Researcher: The target is a DUF4262 domain-containing protein, with this sequence: MLQILDVWGEGRIVQRMNGEDLITGFNDAYNLNKAGQLISNGPFAGGHIPNLIVVWEYDAPDFPLDDHAVPHVTLMGAPITRHVAEEMCRVVARHGKIYLYDPNETDRRMFEAVAIDQGMQLLGRFHPAELDPPFNEITLLAAYVYRAPTSPLPRPKTEH

The starting minibinder is: YIIDEDNLNPIDERLLLESMEWLYELLKEARAAGEEGTERYKKLEAALKKDIPIWQKNYGNKGIEEYIKIL

The two are predicted to dock like this:
Amino acid sequence: MLQILDVWGEGRIVQRMNGEDLITGFNDAYNLNKAGQLISNGPFAGGHIPNLIVVWEYDAPDFPLDDHAVPHVTLMGAPITRHVAEEMCRVVARHGKIYLYDPNETDRRMFEAVAIDQGMQLLGRFHPAELDPPFNEITLLAAYVYRAPTSPLPRPKTEH
Amino acid sequence: YIIDEDNLNPIDERLLLESMEWLYELLKEARAAGEEGTERYKKLEAALKKDIPIWQKNYGNKGIEEYIKIL
Repeated sequence: MLQILDVWGEGRIVQRMNGEDLITGFNDAYNLNKAGQLISNGPFAGGHIPNLIVVWEYDAPDFPLDDHAVPHVTLMGAPITRHVAEEMCRVVARHGKIYLYDPNETDRRMFEAVAIDQGMQLLGRFHPAELDPPFNEITLLAAYVYRAPTSPLPRPKTEH
Repeated sequence: YIIDEDNLNPIDERLLLESMEWLYELLKEARAAGEEGTERYKKLEAALKKDIPIWQKNYGNKGIEEYIKIL
């Protein structure tokens, strides 16, 4: 069952690709990325992204996932568009978490506005060691962590 | 973002050092709050214990003597 979605991910938290211990080995972790995207750096550059969920564009992708389907959503080292922020908030499970590792400040503030409008709560900015596995082992980068609400109460909003 | 433990470049060197410094400050704050026995404290301590050998492999104890002593 899908437990972790790494948005624009290339395999950092997914199963071993060829018997080496480069990836956490979580079979329930998936990478969401563009059709045809290959691993862009490191010892596996040029290789196929494992556990790939395909989208067809970067700017305004519709994630091929149901509402509230994913307990943990991560994004690290990549730009965040408003549409991607909205899709991350849509697919994160109730009580689930979104982890933004080292986002640029403009994107983080835009994401946070979208998330708060969707009823999410910023838990804080954490050293990775403060997080539960595997989120403590992915990187040394600071994480902003947001928690999704328990239920989808009606909320005032401009458009949906 | 994964650090090459055997060939630490200047950017990763800075991130590793900043991580250890931040962990050290978090551990000091937890000690001041009487939290040394907590699971959170143990996680922070374990993370610092994991970072230190990576630095030592490349630079010995240079610049991290204080961080080692909190352990």

Modeller: The structures and the changes in binding we discuss are all predictions, not measurements.

Researcher: What happens when the binder takes I3P and K43R together?

Modeller: The variant is a better predicted binder, and both substitutions carry forward. Ile3, in the binder's N-terminal loop, lies against the target's Leu140, whereas Pro3 has no lasting contact in this model. In the binder's second helix, Arg43 keeps the salt bridge that Lys43 makes with the target's Asp132. Proline may stiffen the loop, and arginine offers more ways to hydrogen bond to a carboxylate, but neither can be credited separately.

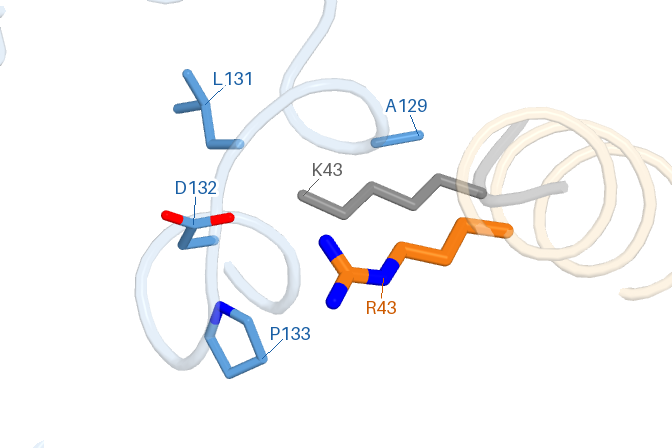
K43R is shown near the target's Ala129, Leu131, Asp132 and Pro133, with the old side chain gray, the new one orange and target residues blue. These views use one predicted model apiece and draw its polar contacts as dashes; the text counts only contacts that most of the models share.

Researcher: How does W22F fare, in the binder's first helix?

Modeller: It ranks better and becomes the best design so far. Trp22 rests against the target's strand residues Arg125 and Phe126 and loop residues His127, Leu141 and Ala142. Phe22 keeps all of these except Leu141, so the smaller ring may simply fit more comfortably. Elsewhere, the binder's Tyr1 gains a backbone hydrogen bond with the target's Ile138, while its Glu18 comes close to the target's similarly charged Asp102.

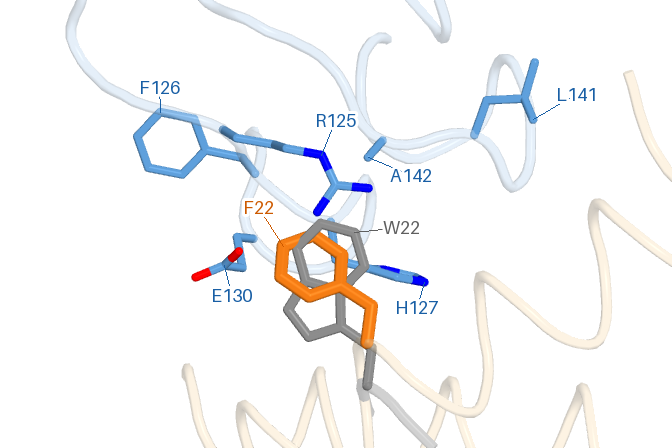
W22F is shown with the target's Arg125, Phe126, His127, Leu141 and Ala142.

Researcher: And R14K, in the same helix?

Modeller: The ranking is about level, so Arg14 stays. Arginine forms a salt bridge with Asp102 in a target loop, while lysine finds no consistent partner. Since losing the bridge costs so little, I infer that it contributes little.

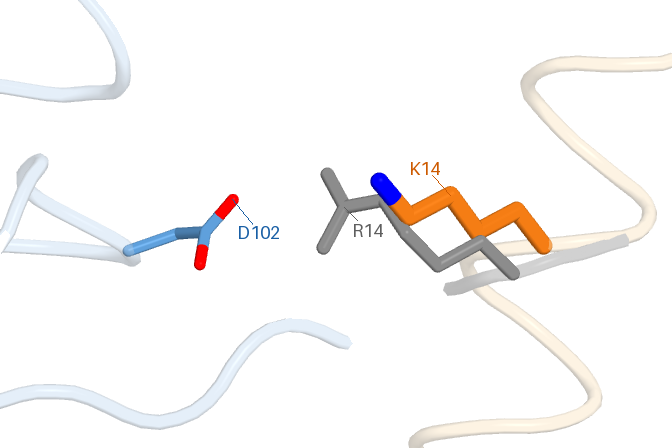
R14K is shown beside the target's Asp102.

Researcher: What does F22R do?

Modeller: The modelled interface deteriorates, and Phe22 is kept. Arg22 makes a salt bridge with the target's Glu130, but the ring's contacts with Arg125, Phe126, His127 and Ala142 disappear and the binder adopts a different pose. A flexible, charged side chain seems a poor replacement for a flat, nonpolar face here.

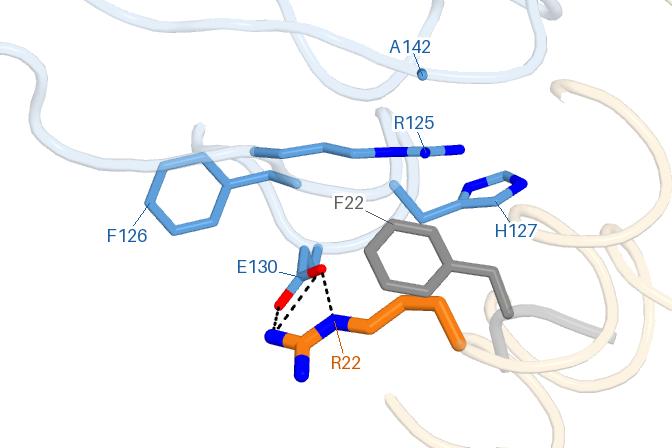
F22R is shown with the target's Arg125, Phe126, His127, Glu130 and Ala142.

Researcher: What about S19N, a turn earlier in that helix?

Modeller: It is a much poorer predicted binder and is dropped. Ser19 hydrogen bonds to the target's His127 and sits against Leu140. Asn19 does both, and also presses against His127. At the binder's N-terminus, Tyr1 trades its backbone bond with the target's Ile138 for one to Thr139, and Ile2 meets the target's Arg16. The binder's Glu18 also moves away from Asp102. These contacts don't explain so large a loss, though the bigger side chain may crowd the site.

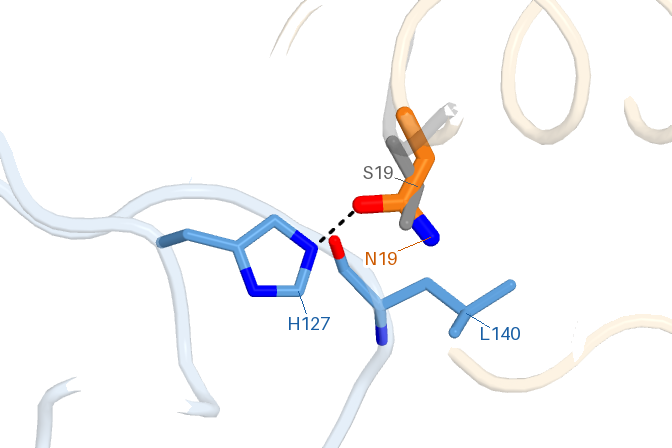
S19N is shown with the target's His127 and Leu140.

Researcher: How does L26Y compare with the best design so far?

Modeller: It ranks far worse. Leu26, in the binder's first helix, only grazes the target's His127 and Glu130. With tyrosine there, the binder cannot be placed on the target with confidence, so I have no new contacts to describe. Light contact evidently need not mean spare room.

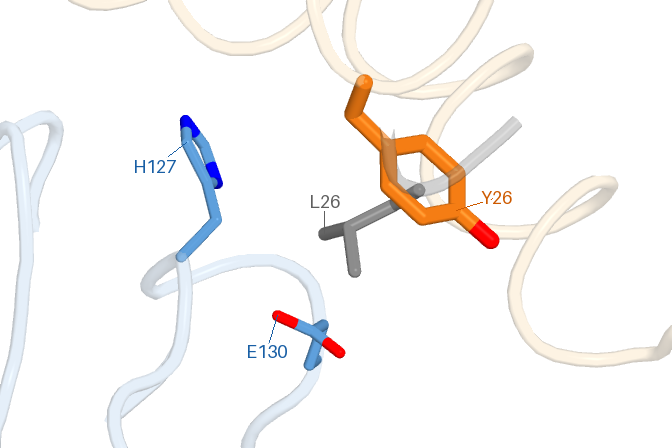
L26Y is shown near the target's His127 and Glu130.

Researcher: And L26F, the same ring without the hydroxyl?

Modeller: That is also far inferior by the score, with no reliable pose to replace the one where Leu26 brushes His127 and Glu130. Tyrosine's hydroxyl is therefore unlikely to be the whole problem. The rigid ring may disturb either the interface or the binder's own packing.

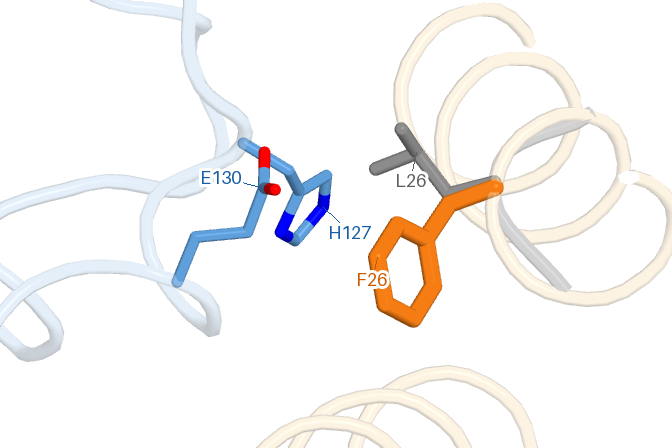
L26F, laid onto the earlier design's pose, is shown near the target's His127 and Glu130.

Researcher: What comes of combining I11R and S19A?

Modeller: The pair ranks worse, and neither is kept. The binder's Ile11, in the first helix, has no stable target contact, while Arg11 forms a salt bridge with Asp102. Ala19 lacks serine's hydroxyl, so it loses the hydrogen bond to the target's His127 and only skims that residue and Leu140. That loss may outweigh the new bridge, but the effects aren't separated.

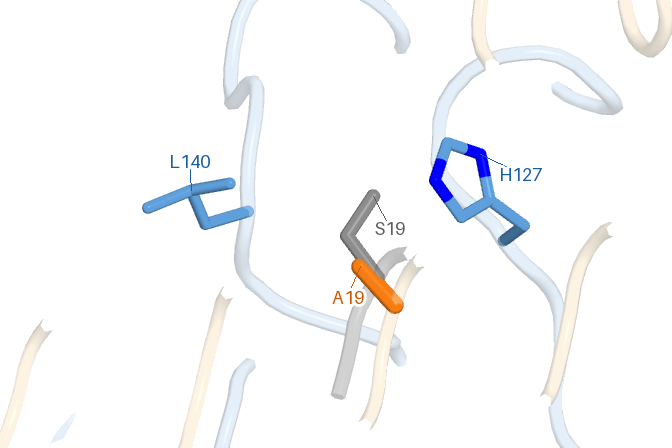
S19A is shown with the target's His127 and Leu140.

Researcher: What is the result for L26W?

Modeller: The modelled interface deteriorates sharply, so Leu26 stays. Its light touch on the target's His127 and Glu130 gives way to an uncertain placement of the whole binder. Tyrosine, phenylalanine and tryptophan all behave this way, suggesting that the position cannot accommodate a bulky aromatic side chain.

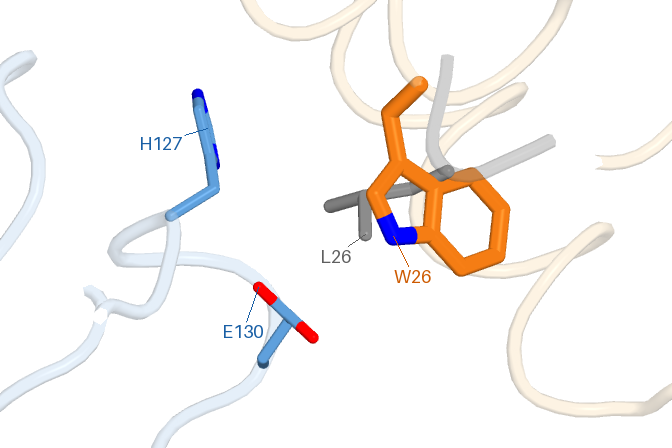
L26W is shown near the target's His127 and Glu130.

Researcher: At the binder's N-terminus, how does Y1N do?

Modeller: It is superior by the score and becomes the best design so far. Tyr1 leans on the target's Arg12 and shares a backbone hydrogen bond with Ile138. Asn1 instead hydrogen bonds to Arg12, and its backbone bonds to the target's Thr139. A small amide is a reasonable partner for arginine, though the benefit could also come from how the chain end settles against the target loop.

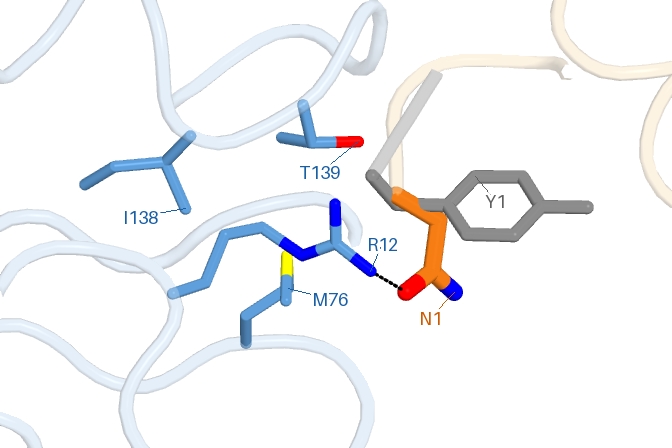
Y1N is shown with the target's Arg12, Met76, Ile138 and Thr139.

Researcher: And N1M from there?

Modeller: Predicted binding is essentially unchanged, and Asn1 is retained. Met1 loses the hydrogen bond to the target's Arg12, keeps the backbone bond to Thr139 and adds one with Ile138. The Arg12 bond thus looks dispensable, and the backbone may do much of the work at this position.

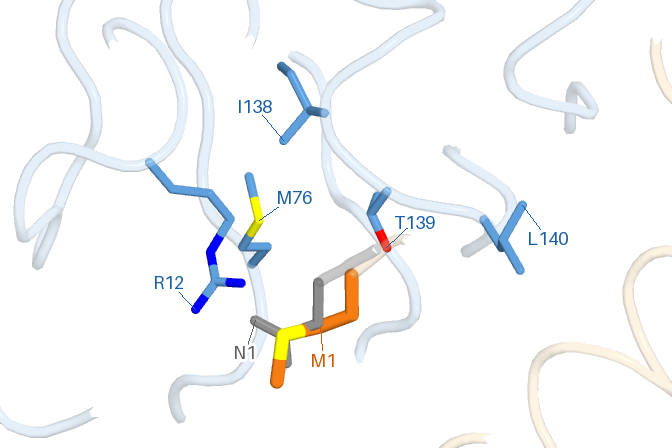
N1M is shown with the target's Arg12, Ile138, Thr139 and Leu140.

Researcher: What does L23D do in the binder's first helix?

Modeller: It gives a far poorer predicted binder and is discarded. Leu23 lies against the target's His127, while the aspartate variant has no dependable pose. Aspartate is shorter, charged and costly to shield from water, so it probably cannot stand in for leucine's nonpolar surface against the histidine ring.

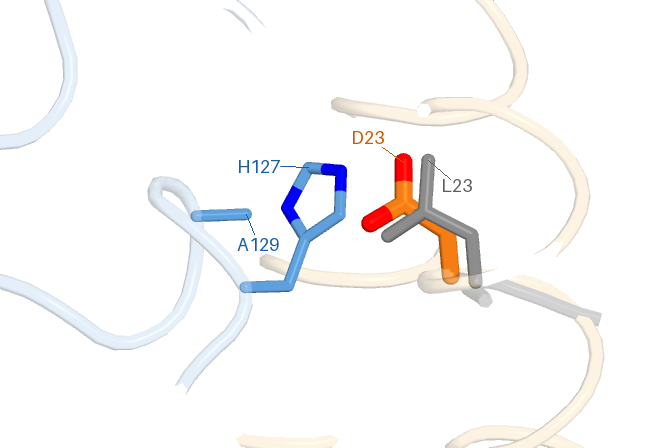
L23D, laid onto the earlier design's pose, is shown near the target's His127 and Ala129.

Researcher: How about L15I, also in that helix?

Modeller: The modelled interface improves, making this the best design so far. Leu15 contacts the target's Leu141, whereas Ile15 reaches both Leu140 and Leu141. The binder's Asn1 also gains a backbone hydrogen bond with Leu140. Isoleucine is the same size as leucine but branches nearer the backbone, a shape that appears to suit this nonpolar stretch of loop.

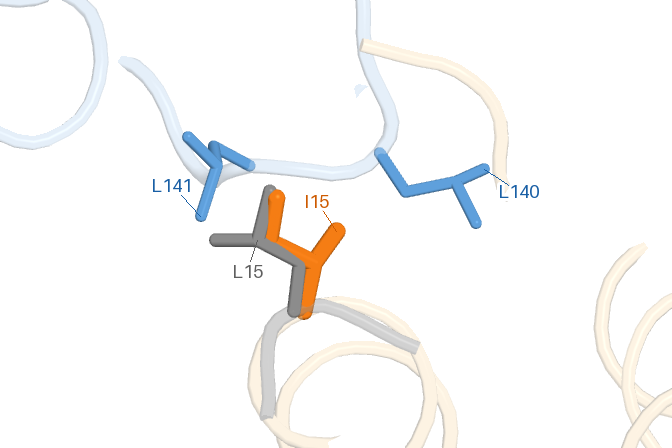
L15I is shown with the target's Leu140 and Leu141.

Researcher: In the binder's second helix, what happens with R40Y and R43I together?

Modeller: The variant ranks much worse, so both arginines stay. Arg40's salt bridge with the target's Glu130 becomes a hydrogen bond and side-chain contact from Tyr40. Arg43, which by now only brushes the target from Ala129 to Asp132, gives way to an isoleucine resting on Ala129. The pose shifts, the binder's Asn1 loses its backbone bonds to Thr139 and Leu140, and Pro3 loses the contact it has since made with Leu140. Removing positive charge beside acidic Glu130 and Asp132 is a plausible cause, but I can't assign it to either substitution.

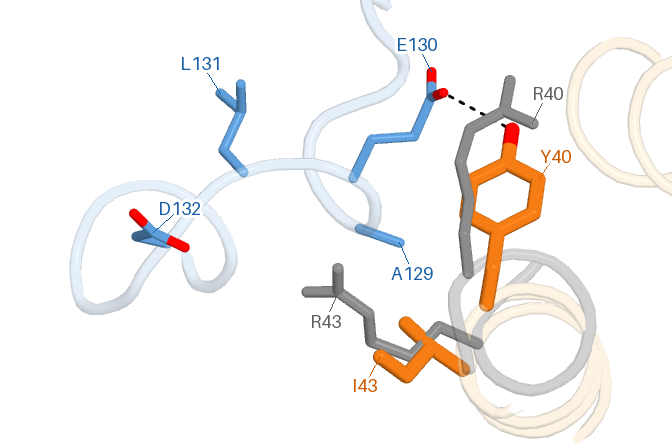
R43I and R40Y are shown with the target's Ala129, Glu130, Leu131 and Asp132.

Researcher: What does the prediction say for L23T?

Modeller: It is far inferior by the score and isn't kept. Leu23's contact with the target's His127 has no identifiable replacement, because the pose becomes uncertain. Threonine is neutral, so aspartate's charge is probably not the only issue here. Both are shorter and more polar than leucine, and both tend to be less favorable in a helix.

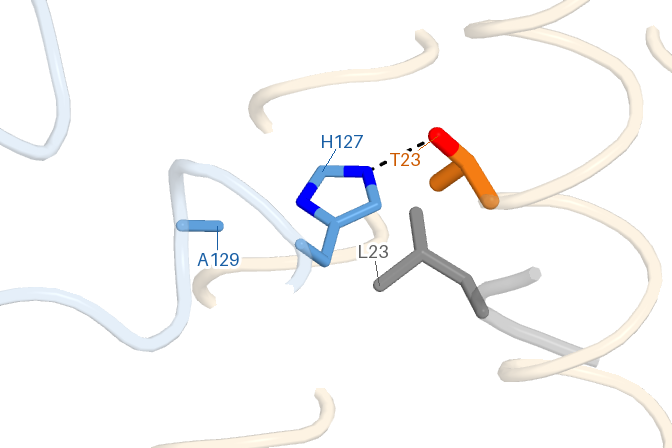
L23T is shown near the target's His127 and Ala129.

Researcher: And F22Y combined with L26K?

Modeller: Together they make a much poorer predicted binder, with no trustworthy pose, and both are dropped. Tyrosine adds a hydroxyl to the ring that meets the target's Arg125, Phe126, His127 and Ala142. Lysine puts a charge where Leu26 grazes His127 and Glu130. Position 26 is already known to be sensitive, so this doesn't establish that Tyr22 alone is harmful.

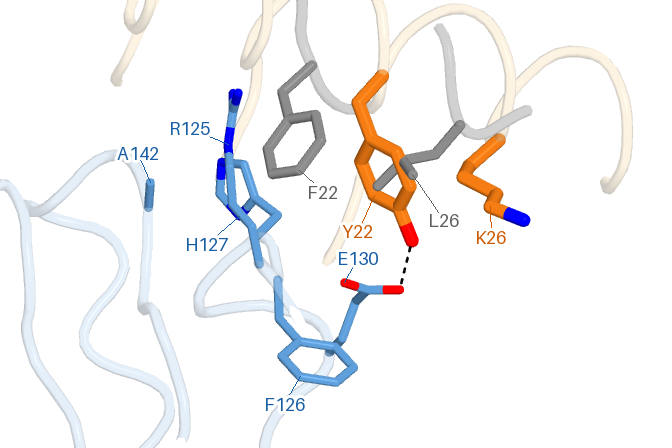
F22Y and L26K are shown with the target's Arg125, Phe126, His127, Glu130 and Ala142.

Researcher: How does N1M fare now that the binder has Ile15?

Modeller: Again it ranks about the same, and Asn1 remains. Here the backbone of Asn1 hydrogen bonds with the target's Ile138, Thr139 and Leu140. Met1 keeps the Ile138 and Thr139 bonds and loses the one to Leu140. That bond alone is therefore unlikely to explain the gain from Ile15.

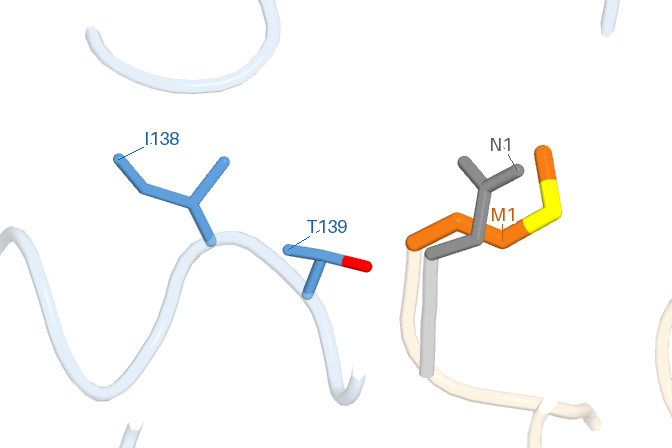
N1M is shown with the target's Ile138 and Thr139.

Researcher: What about S19H?

Modeller: The modelled interface deteriorates greatly, so Ser19 stays. Serine hydrogen bonds to the target's His127 while nestling against Leu140, but histidine leaves the binder without a convincing placement. Taken with asparagine, this suggests a tight space that rejects larger side chains even when they can hydrogen bond.

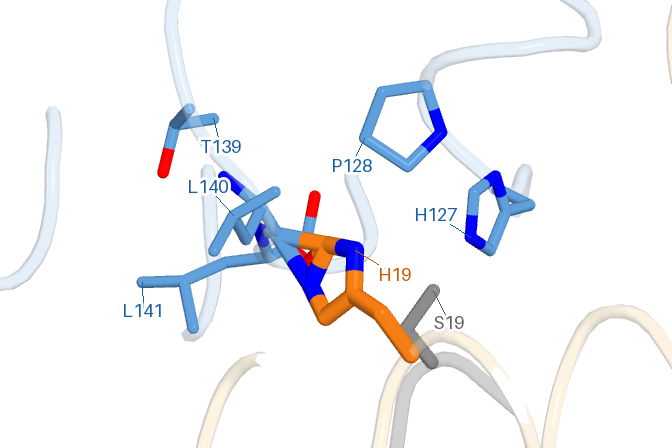
S19H is shown with the target's His127, Pro128, Thr139, Leu140 and Leu141.

Researcher: Which design is best overall?

Modeller: The one carrying Y1N, I3P, L15I, W22F and K43R. It ranks far better than the start, and its interface is predicted with confidence. Its sequence is: NIPDEDNLNPIDERILLESMEFLYELLKEARAAGEEGTERYKRLEAALKKDIPIWQKNYGNKGIEEYIKIL

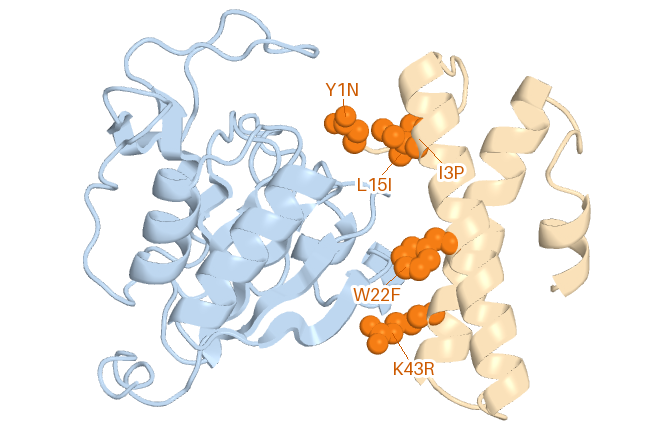
The final complex is shown with the target pale blue, the binder pale orange and the side chains that differ from the start as orange spheres.

Researcher: So what does this target want from a binder?

Modeller: The predictions favor a closely fitted helix against the target's Arg125 to His127 and Leu140 to Ala142. On the binder, that means isoleucine at 15 for Leu140 and Leu141, a small serine at 19 to hydrogen bond with His127, phenylalanine at 22, and leucines at 23 and 26.

Around that core, they favor an N-terminus whose backbone bonds to the target's Ile138 to Leu140, with asparagine or methionine at 1 and Pro3 against Leu140. Arginines at 40 and 43 suit the acidic region around Glu130 and Asp132, though their separate roles are unresolved. Binder Leu44 also rests on Glu130 but is untested, and the salt bridge to Asp102 appears optional.

The predictions argue against larger side chains at 19, arginine at 22, short polar residues at 23, aromatics at 26, and replacing both second-helix arginines at once.